The target was a glutathione S-transferase from Salvia divinorum, a member of an enzyme family known for conjugating glutathione to electrophilic compounds.

Target sequence: MGAHGPSILPTDPDNRATARFWAAFVDDKLVSLLGQIWAAEGEKANALVFEKAIEAFVLLEEAFIICSKGKAFFGGDDVGYLDIALGSFIGSIRVIEMMNGTKILDEAKTPHLAGWAERLYSDSLVKDVMLDPHELLEAHKKIQAMSKAASD

Starting minibinder, 92 residues: SRVTVTFTLRRDADGDYVVESVDAPPGVLFFESAFRILLLAYARSDDPESRDLLLERVRNLISIPLGPRRPAAVDVTVDPLPDGSLRFRFEV

Predicted starting complex, target first:
Amino acid sequence: MGAHGPSILPTDPDNRATARFWAAFVDDKLVSLLGQIWAAEGEKANALVFEKAIEAFVLLEEAFIICSKGKAFFGGDDVGYLDIALGSFIGSIRVIEMMNGTKILDEAKTPHLAGWAERLYSDSLVKDVMLDPHELLEAHKKIQAMSKAASD
Amino acid sequence: SRVTVTFTLRRDADGDYVVESVDAPPGVLFFESAFRILLLAYARSDDPESRDLLLERVRNLISIPLGPRRPAAVDVTVDPLPDGSLRFRFEV
């Protein structure tokens, strides 16, 4: 994967359209909710935002079952565009979960996505570039403390 | 005020891209792992459609930490550097 390889987009038109649809869903539903949690003043986002994020993941679980067709990734045997579109946020999701004591990517509700996330962390694109969620959490705490002190 | 976010990707000894540096405001850094993955996927792709989609995803993501005053446009510059590095500059 370090050299110029095949396209991350499916060659089949139906599969390509599906991948683009779900990547847009990630942007319109999940990323917006993550941004609301990040931008929130105060200590925790309200429960409704988390409930909507969990609902988005339940829909993405169904998408994974359909798109992967029993294989390791949304792209099948290899990491594809939708894997990148959703997978790029797994680190941020883990930080949010630690901050709020609430599961969003919950094995009980979305077992296929939970397994997928573990496989993605082992992939060569992701494993060497994903920032440590604990380091991100500590950085986030410092930013929040600085912001709160400034507003007082 | 104007914000500039800069990512520099360097080629390692094997010719693979790695993230060398990120210069961004703290709020943007909350999504830094996402930016790293997206830009590395961009650098590894030969396909113009994939590259366009990946840059658009980064452009949209940068505006989220800025809150409800999202800019109408994010200017993007991708510069190949003499040493083979790629520099991505996003101006908001």

The site was largely helical. Target residues Tyr81, Ile84, Phe89, Val129 and Met130 formed a hydrophobic surface that extended toward Trp38, Val95 and Ile143, while Arg16, Arg20 and Asp27 supplied charge and an N-terminal loop presented Ile8 and Leu9. The binder met it mainly through two helices and their connecting loop. All structures were computed, and each effect on binding was predicted computationally rather than measured. Each round began from the best design so far, termed the template.

## Round 1: positions 11 and 46

Arg11→Thr/Asp46→Thr made no appreciable difference to the calculation, and the starting design remained the template. Binder position 11, on the first strand, had no stable contact with the target in either form. In the connecting loop, Thr46 gave up the hydrogen bond and packing between Asp46 and target His4, suggesting that this interaction was dispensable.

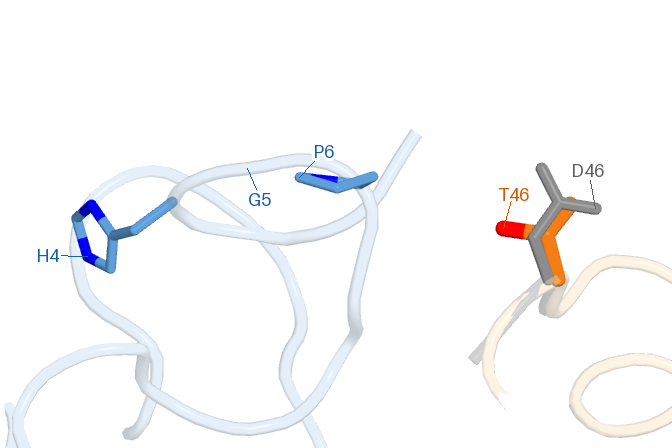
Asp46→Thr beside target His4, Gly5 and Pro6, with the old side chain in gray, the new in orange and target residues in blue. The close-ups each come from a single predicted structure, whose polar contacts are dashed; the text counts only contacts that most of the models share.

## Round 2: positions 50 and 57

Ser50→His/Arg57→Gln was strongly disfavored by the calculation and was discarded. On the second helix, Arg57 had formed a salt bridge with target Asp27 and hydrogen bonds to Tyr81 and the Ala85 backbone, whereas glutamine only grazed these residues. His50 reached target Leu9 as well as Ile8, but binder Glu49, Leu53 and Leu54 lost packing against that loop, perhaps because the ring crowded them.

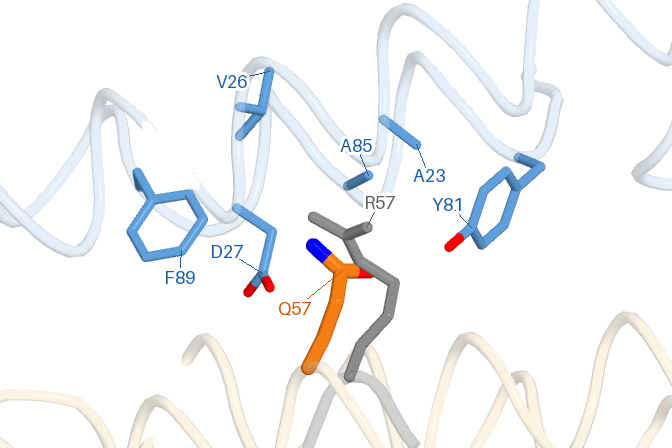
Arg57→Gln with target Asp27, Tyr81 and Ala85.

## Round 3: positions 34, 50 and 57

The calculation was indifferent to Ala34→Gly/Ser50→Asp/Arg57→Ser, so the template stood. Ser57 kept only the hydrogen bond to target Tyr81, and Gly34 retained little contact with target Ser88. Asp50, however, formed hydrogen bonds to target Ser7 and the Ile8 backbone, which may have offset the losses. The Arg57 salt bridge thus appeared replaceable.

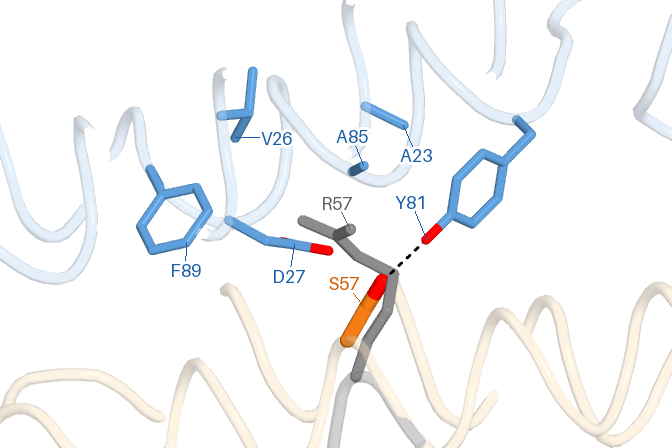
Arg57→Ser with target Asp27, Tyr81 and Ala85.

## Round 4: positions 44 and 57

Arg44→Asp/Arg57→Tyr was heavily disfavored and was not retained. The shorter Asp44 lost the packing that arginine had made against target Leu125. Tyr57 lay against target Ala23, Asp27 and Ala85 and hydrogen-bonded to the Ala23 backbone, but could not form a salt bridge. A rigid ring may have suited this space poorly, although its effect could not be separated from the charge reversal at position 44.

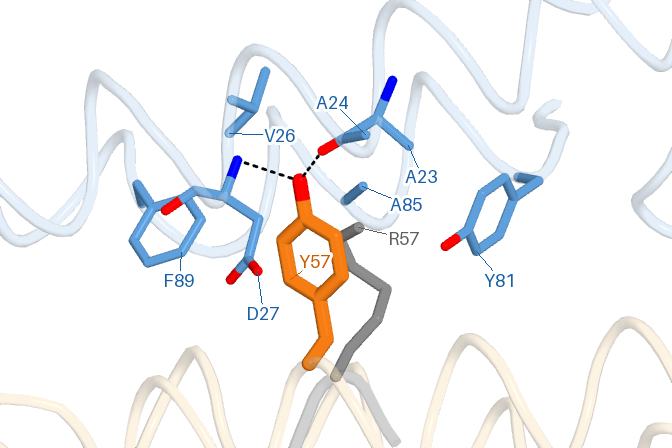
Arg57→Tyr among target Ala23, Asp27, Tyr81 and Ala85.

## Round 5: positions 30 and 31

Phe30→Ile/Phe31→Tyr was neither favored nor disfavored, leaving the template unchanged. On the first helix, Ile30 kept contact with target Trp38 and exchanged Ser92, Val95 and Ile96 for Ile143. Tyr31 stayed against target Phe89 while shifting from Leu34 to Trp38. This hydrophobic patch seemed to accept either an aliphatic or an aromatic residue at position 30.

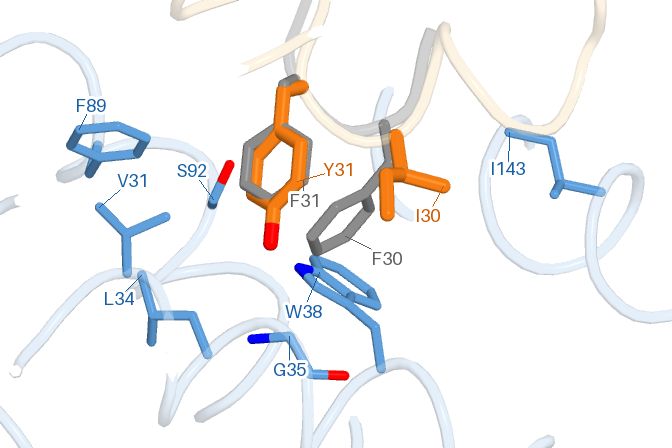
Phe30→Ile/Phe31→Tyr near target Leu34, Trp38, Phe89 and Ile143.

## Round 6: positions 50 and 57

Ser50→Val/Arg57→Ala was favored by the calculation and became the template. Valine offered a compact nonpolar surface to target Ile8 and Leu9, where serine had contacted only Ile8. Ala57 gave up the polar network of the arginine, while elsewhere binder Asp47 gained a salt bridge to target Arg16 and binder Glu49 packed against Arg20. A better fit around the target's N-terminal loop plausibly outweighed the loss, though neither substitution was tested alone.

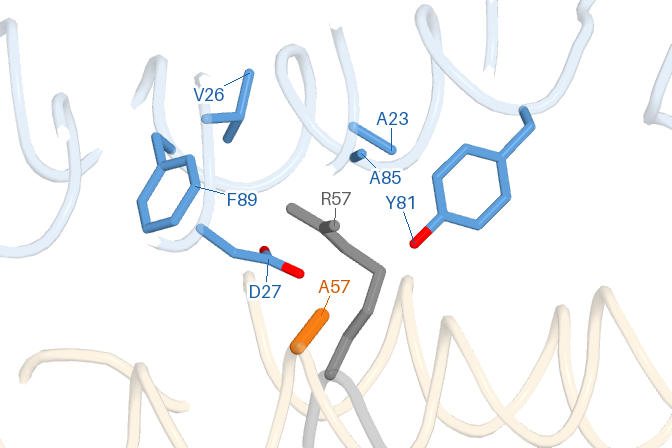
Arg57→Ala with target Asp27, Tyr81 and Ala85.

## Round 7: positions 49 and 64

Glu49→Lys/Ile64→Leu was strongly disfavored by the calculation, and the pair was dropped. The variant could not be placed reliably on the target, so only the former contacts could be interpreted. Glu49 had formed salt bridges with target Arg16 and Arg20, which would be expected to repel lysine. That seemed a likelier cause than the conservative change at Ile64, which had rested on target Val31, Gly35 and Trp38.

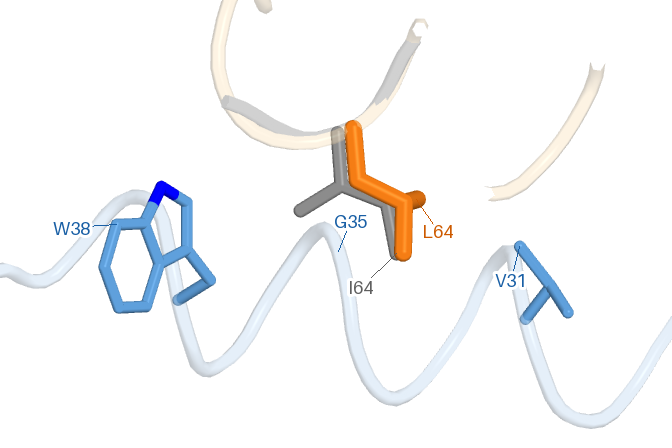
Ile64→Leu, laid onto the template's pose, beside target Val31, Gly35 and Trp38.

## Round 8: positions 38, 50 and 54

Leu38→Met/Val50→Ile/Leu54→Tyr was disfavored by a wide margin and set aside. Met38 moved from target Ser88 to Phe89, Ile50 kept the partners of valine, and Tyr54 added target Ile8 and Ile84 to Tyr81. These local contacts did not explain the result. The added bulk may have shifted the binder, since its Pro26 and Phe30 lost contact with target Ile143 and His140, respectively.

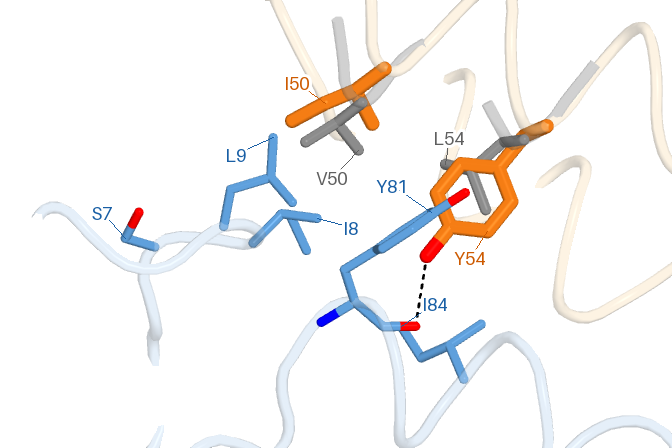
Val50→Ile/Leu54→Tyr with target Ile8, Leu9, Tyr81 and Ile84.

## Round 9: positions 57 and 60

With Ala57→Gly/Asn60→Thr, the design was disfavored and the template was kept. Both positions only brushed the target around Asp27, before and after substitution. Glycine and the β-branched threonine are relatively poor helix formers and might have loosened the second helix. Farther away, binder Ser33 lost its hydrogen bond to the backbone of target Leu131.

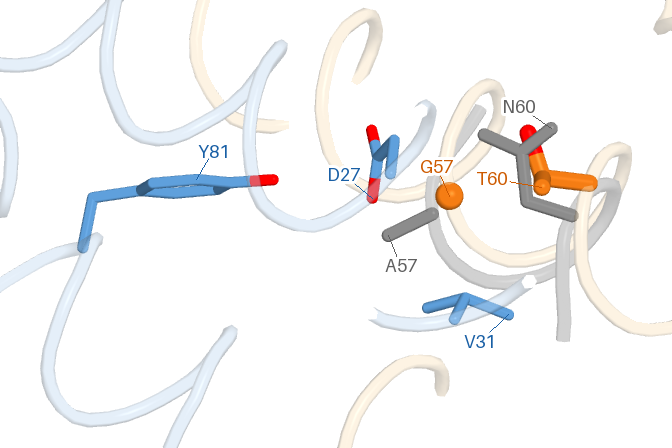
Ala57→Gly/Asn60→Thr near target Asp27, Val31 and Tyr81.

## Round 10: positions 49 and 56

Glu49→Ala/Glu56→Tyr was sharply disfavored by the calculation and went no further. No dependable model of the complex emerged. Glu56 had made only marginal contact with target Asp27, whereas Glu49 had paired with target Arg16 and Arg20. Simply removing that carboxylate may therefore have been costly, although an effect of Tyr56 could not be excluded.

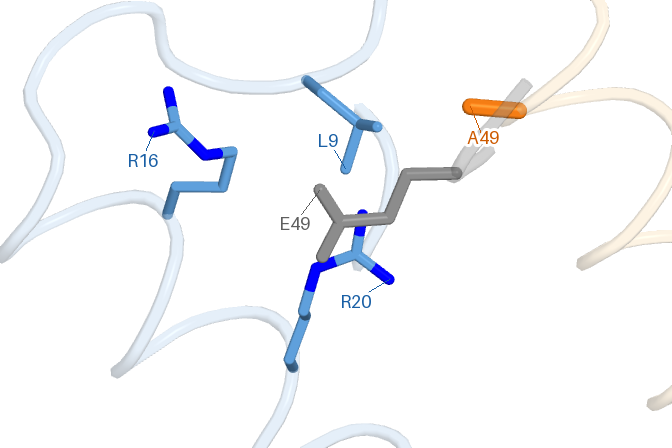
Glu49→Ala with target Leu9, Arg16 and Arg20.

## Round 11: positions 30, 34 and 37

Phe30→Ile/Ala34→Gly/Ile37→Leu gave a design that the calculation favored, and all three substitutions entered the template. Leu37 retained target Ile84, Val129 and Met130 while exchanging Ser88 for Gly87 and Val126. Gly34 largely withdrew from target Ser88, and Ile30 kept Trp38, Val95 and His140. Because Ile30 and Gly34 had each appeared in neutral variants, a better fit of leucine to this hydrophobic surface was an attractive explanation, but the differing backgrounds left it unproven.

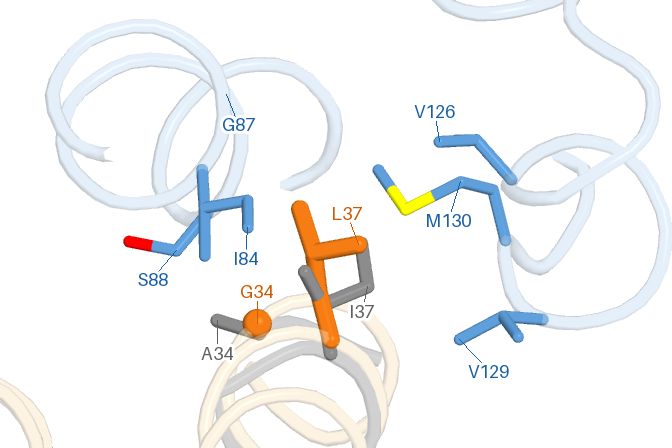
Ala34→Gly/Ile37→Leu with target Ile84, Gly87, Ser88, Val126 and Met130.

## Round 12: positions 36 and 49

Arg36→Asp/Glu49→Arg was strongly disfavored and was rejected. Position 36 scarcely met the target in either form. Arg49, by contrast, placed a positive charge close to target Arg16 and Arg20, where glutamate had formed salt bridges, and binder Asp47 lost its interactions with target Ser7 and Arg16. Electrostatic repulsion was the most plausible cause.

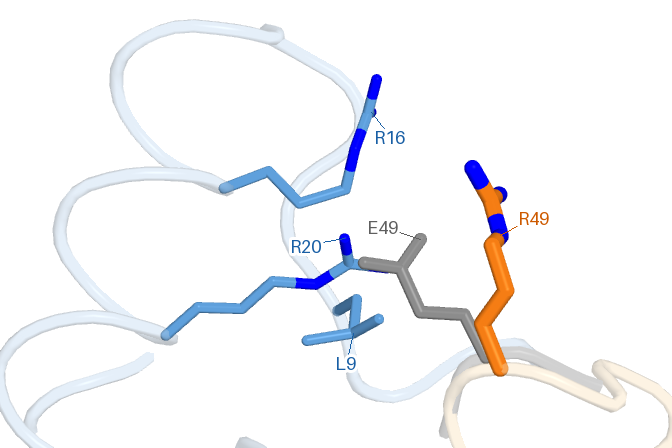
Glu49→Arg with target Leu9, Arg16 and Arg20.

## Round 13: positions 56 and 60

Glu56→Arg/Asn60→Lys proved neutral in the calculation and was not carried forward. Arg56 formed salt bridges with target Asp27 and Asp28, and Lys60 paired with Asp28 while preserving the contact with Val31. Such pairs may yield little net benefit once flexible, charged side chains have been ordered and partly stripped of water.

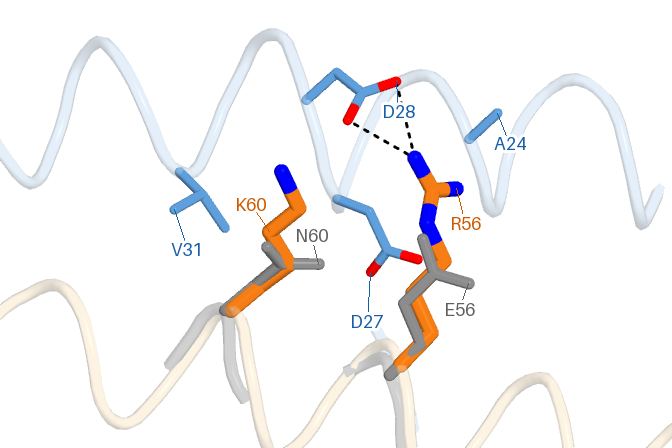
Glu56→Arg/Asn60→Lys beside target Asp27, Asp28 and Val31.

## Round 14: positions 30 and 54

Between Ile30→Thr/Leu54→Ile and the template, the calculation showed no clear preference, so the template was retained. Thr30 lost target Val95 but still lay against Trp38 and His140, and Ile54 contacted target Tyr81 as leucine had. Threonine shares the β-branched shape of isoleucine, which may have preserved enough packing despite its polarity.

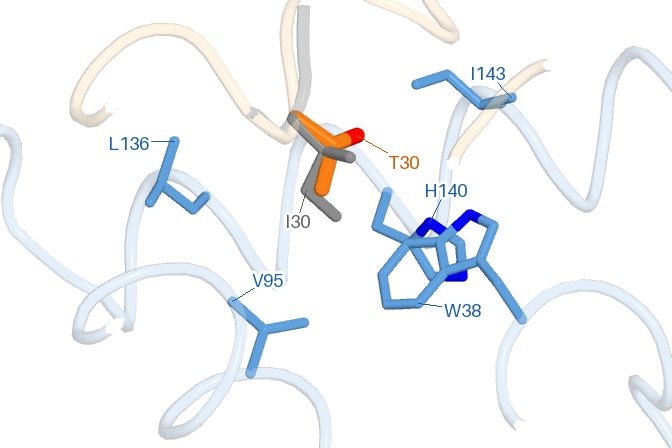
Ile30→Thr among target Trp38, Val95 and His140.

## Round 15: positions 35 and 67

Phe35→Met/Gly67→Ser was favored by the calculation and was adopted. Neither position, one in the first helix and the other in a loop, made persistent contact with the target before or after, so the effect was presumably indirect. Binder Leu29 gained packing against target Leu136 and Ala139, and Ile30 reached target Ser92, while Glu32 lost target Leu131. These changes were consistent with a small repositioning of the first helix.

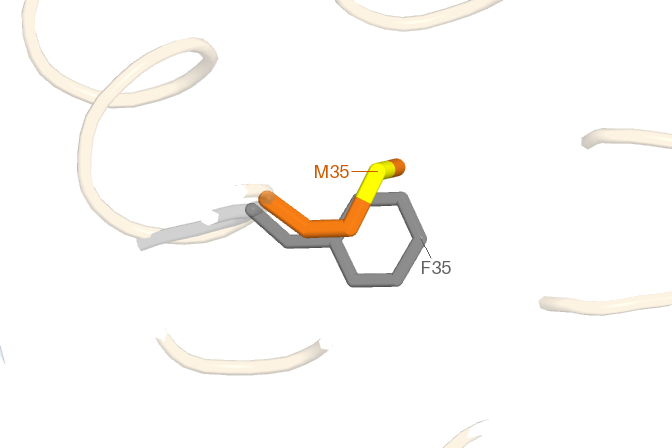
Phe35→Met, with no target residue near enough to be drawn.

## The resulting design

The best design overall carried Phe30→Ile/Ala34→Gly/Phe35→Met/Ile37→Leu/Ser50→Val/Arg57→Ala/Gly67→Ser. It was strongly favored over the starting design, and its interface was predicted with confidence.

Final sequence: SRVTVTFTLRRDADGDYVVESVDAPPGVLIFESGMRLLLLAYARSDDPEVRDLLLEAVRNLISIPLSPRRPAAVDVTVDPLPDGSLRFRFEV

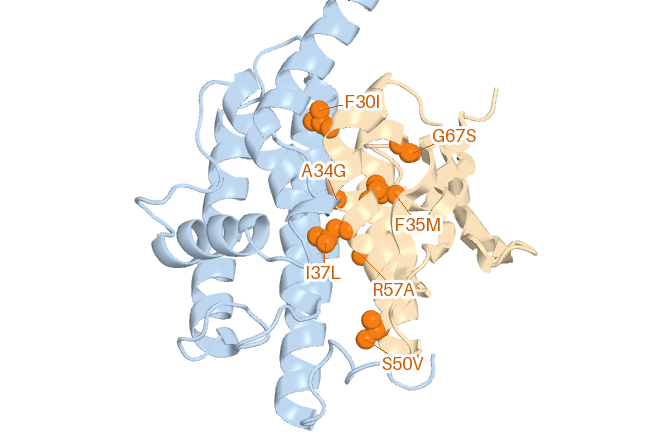
The final complex, with the target in pale blue, the binder in pale orange and side chains that differ from the start as orange spheres.

The predictions most consistently favored an acidic residue at binder position 49, facing target Arg16 and Arg20 with support from binder Asp47. They also favored aliphatic packing of moderate size, with Leu37 against target Ile84, Val126 and Met130, Val50 against Ile8 and Leu9, and Leu53 and Leu54 against Tyr81. Binder position 30 accepted phenylalanine, isoleucine or threonine against target Trp38, and the small, helix-forming alanine suited position 57.

Because substitutions were always combined, individual preferences remained inferences. Within that limit, the predictions argued against neutralizing or reversing the charge at position 49, adding bulk beyond valine at 50 or leucine at 54, and placing glutamine, tyrosine or glycine at 57. Additional salt bridges to target Asp27 and Asp28 brought no predicted gain in binding, and the favored designs instead joined closely fitted hydrophobic helices to acidic side chains at the target's arginine pair.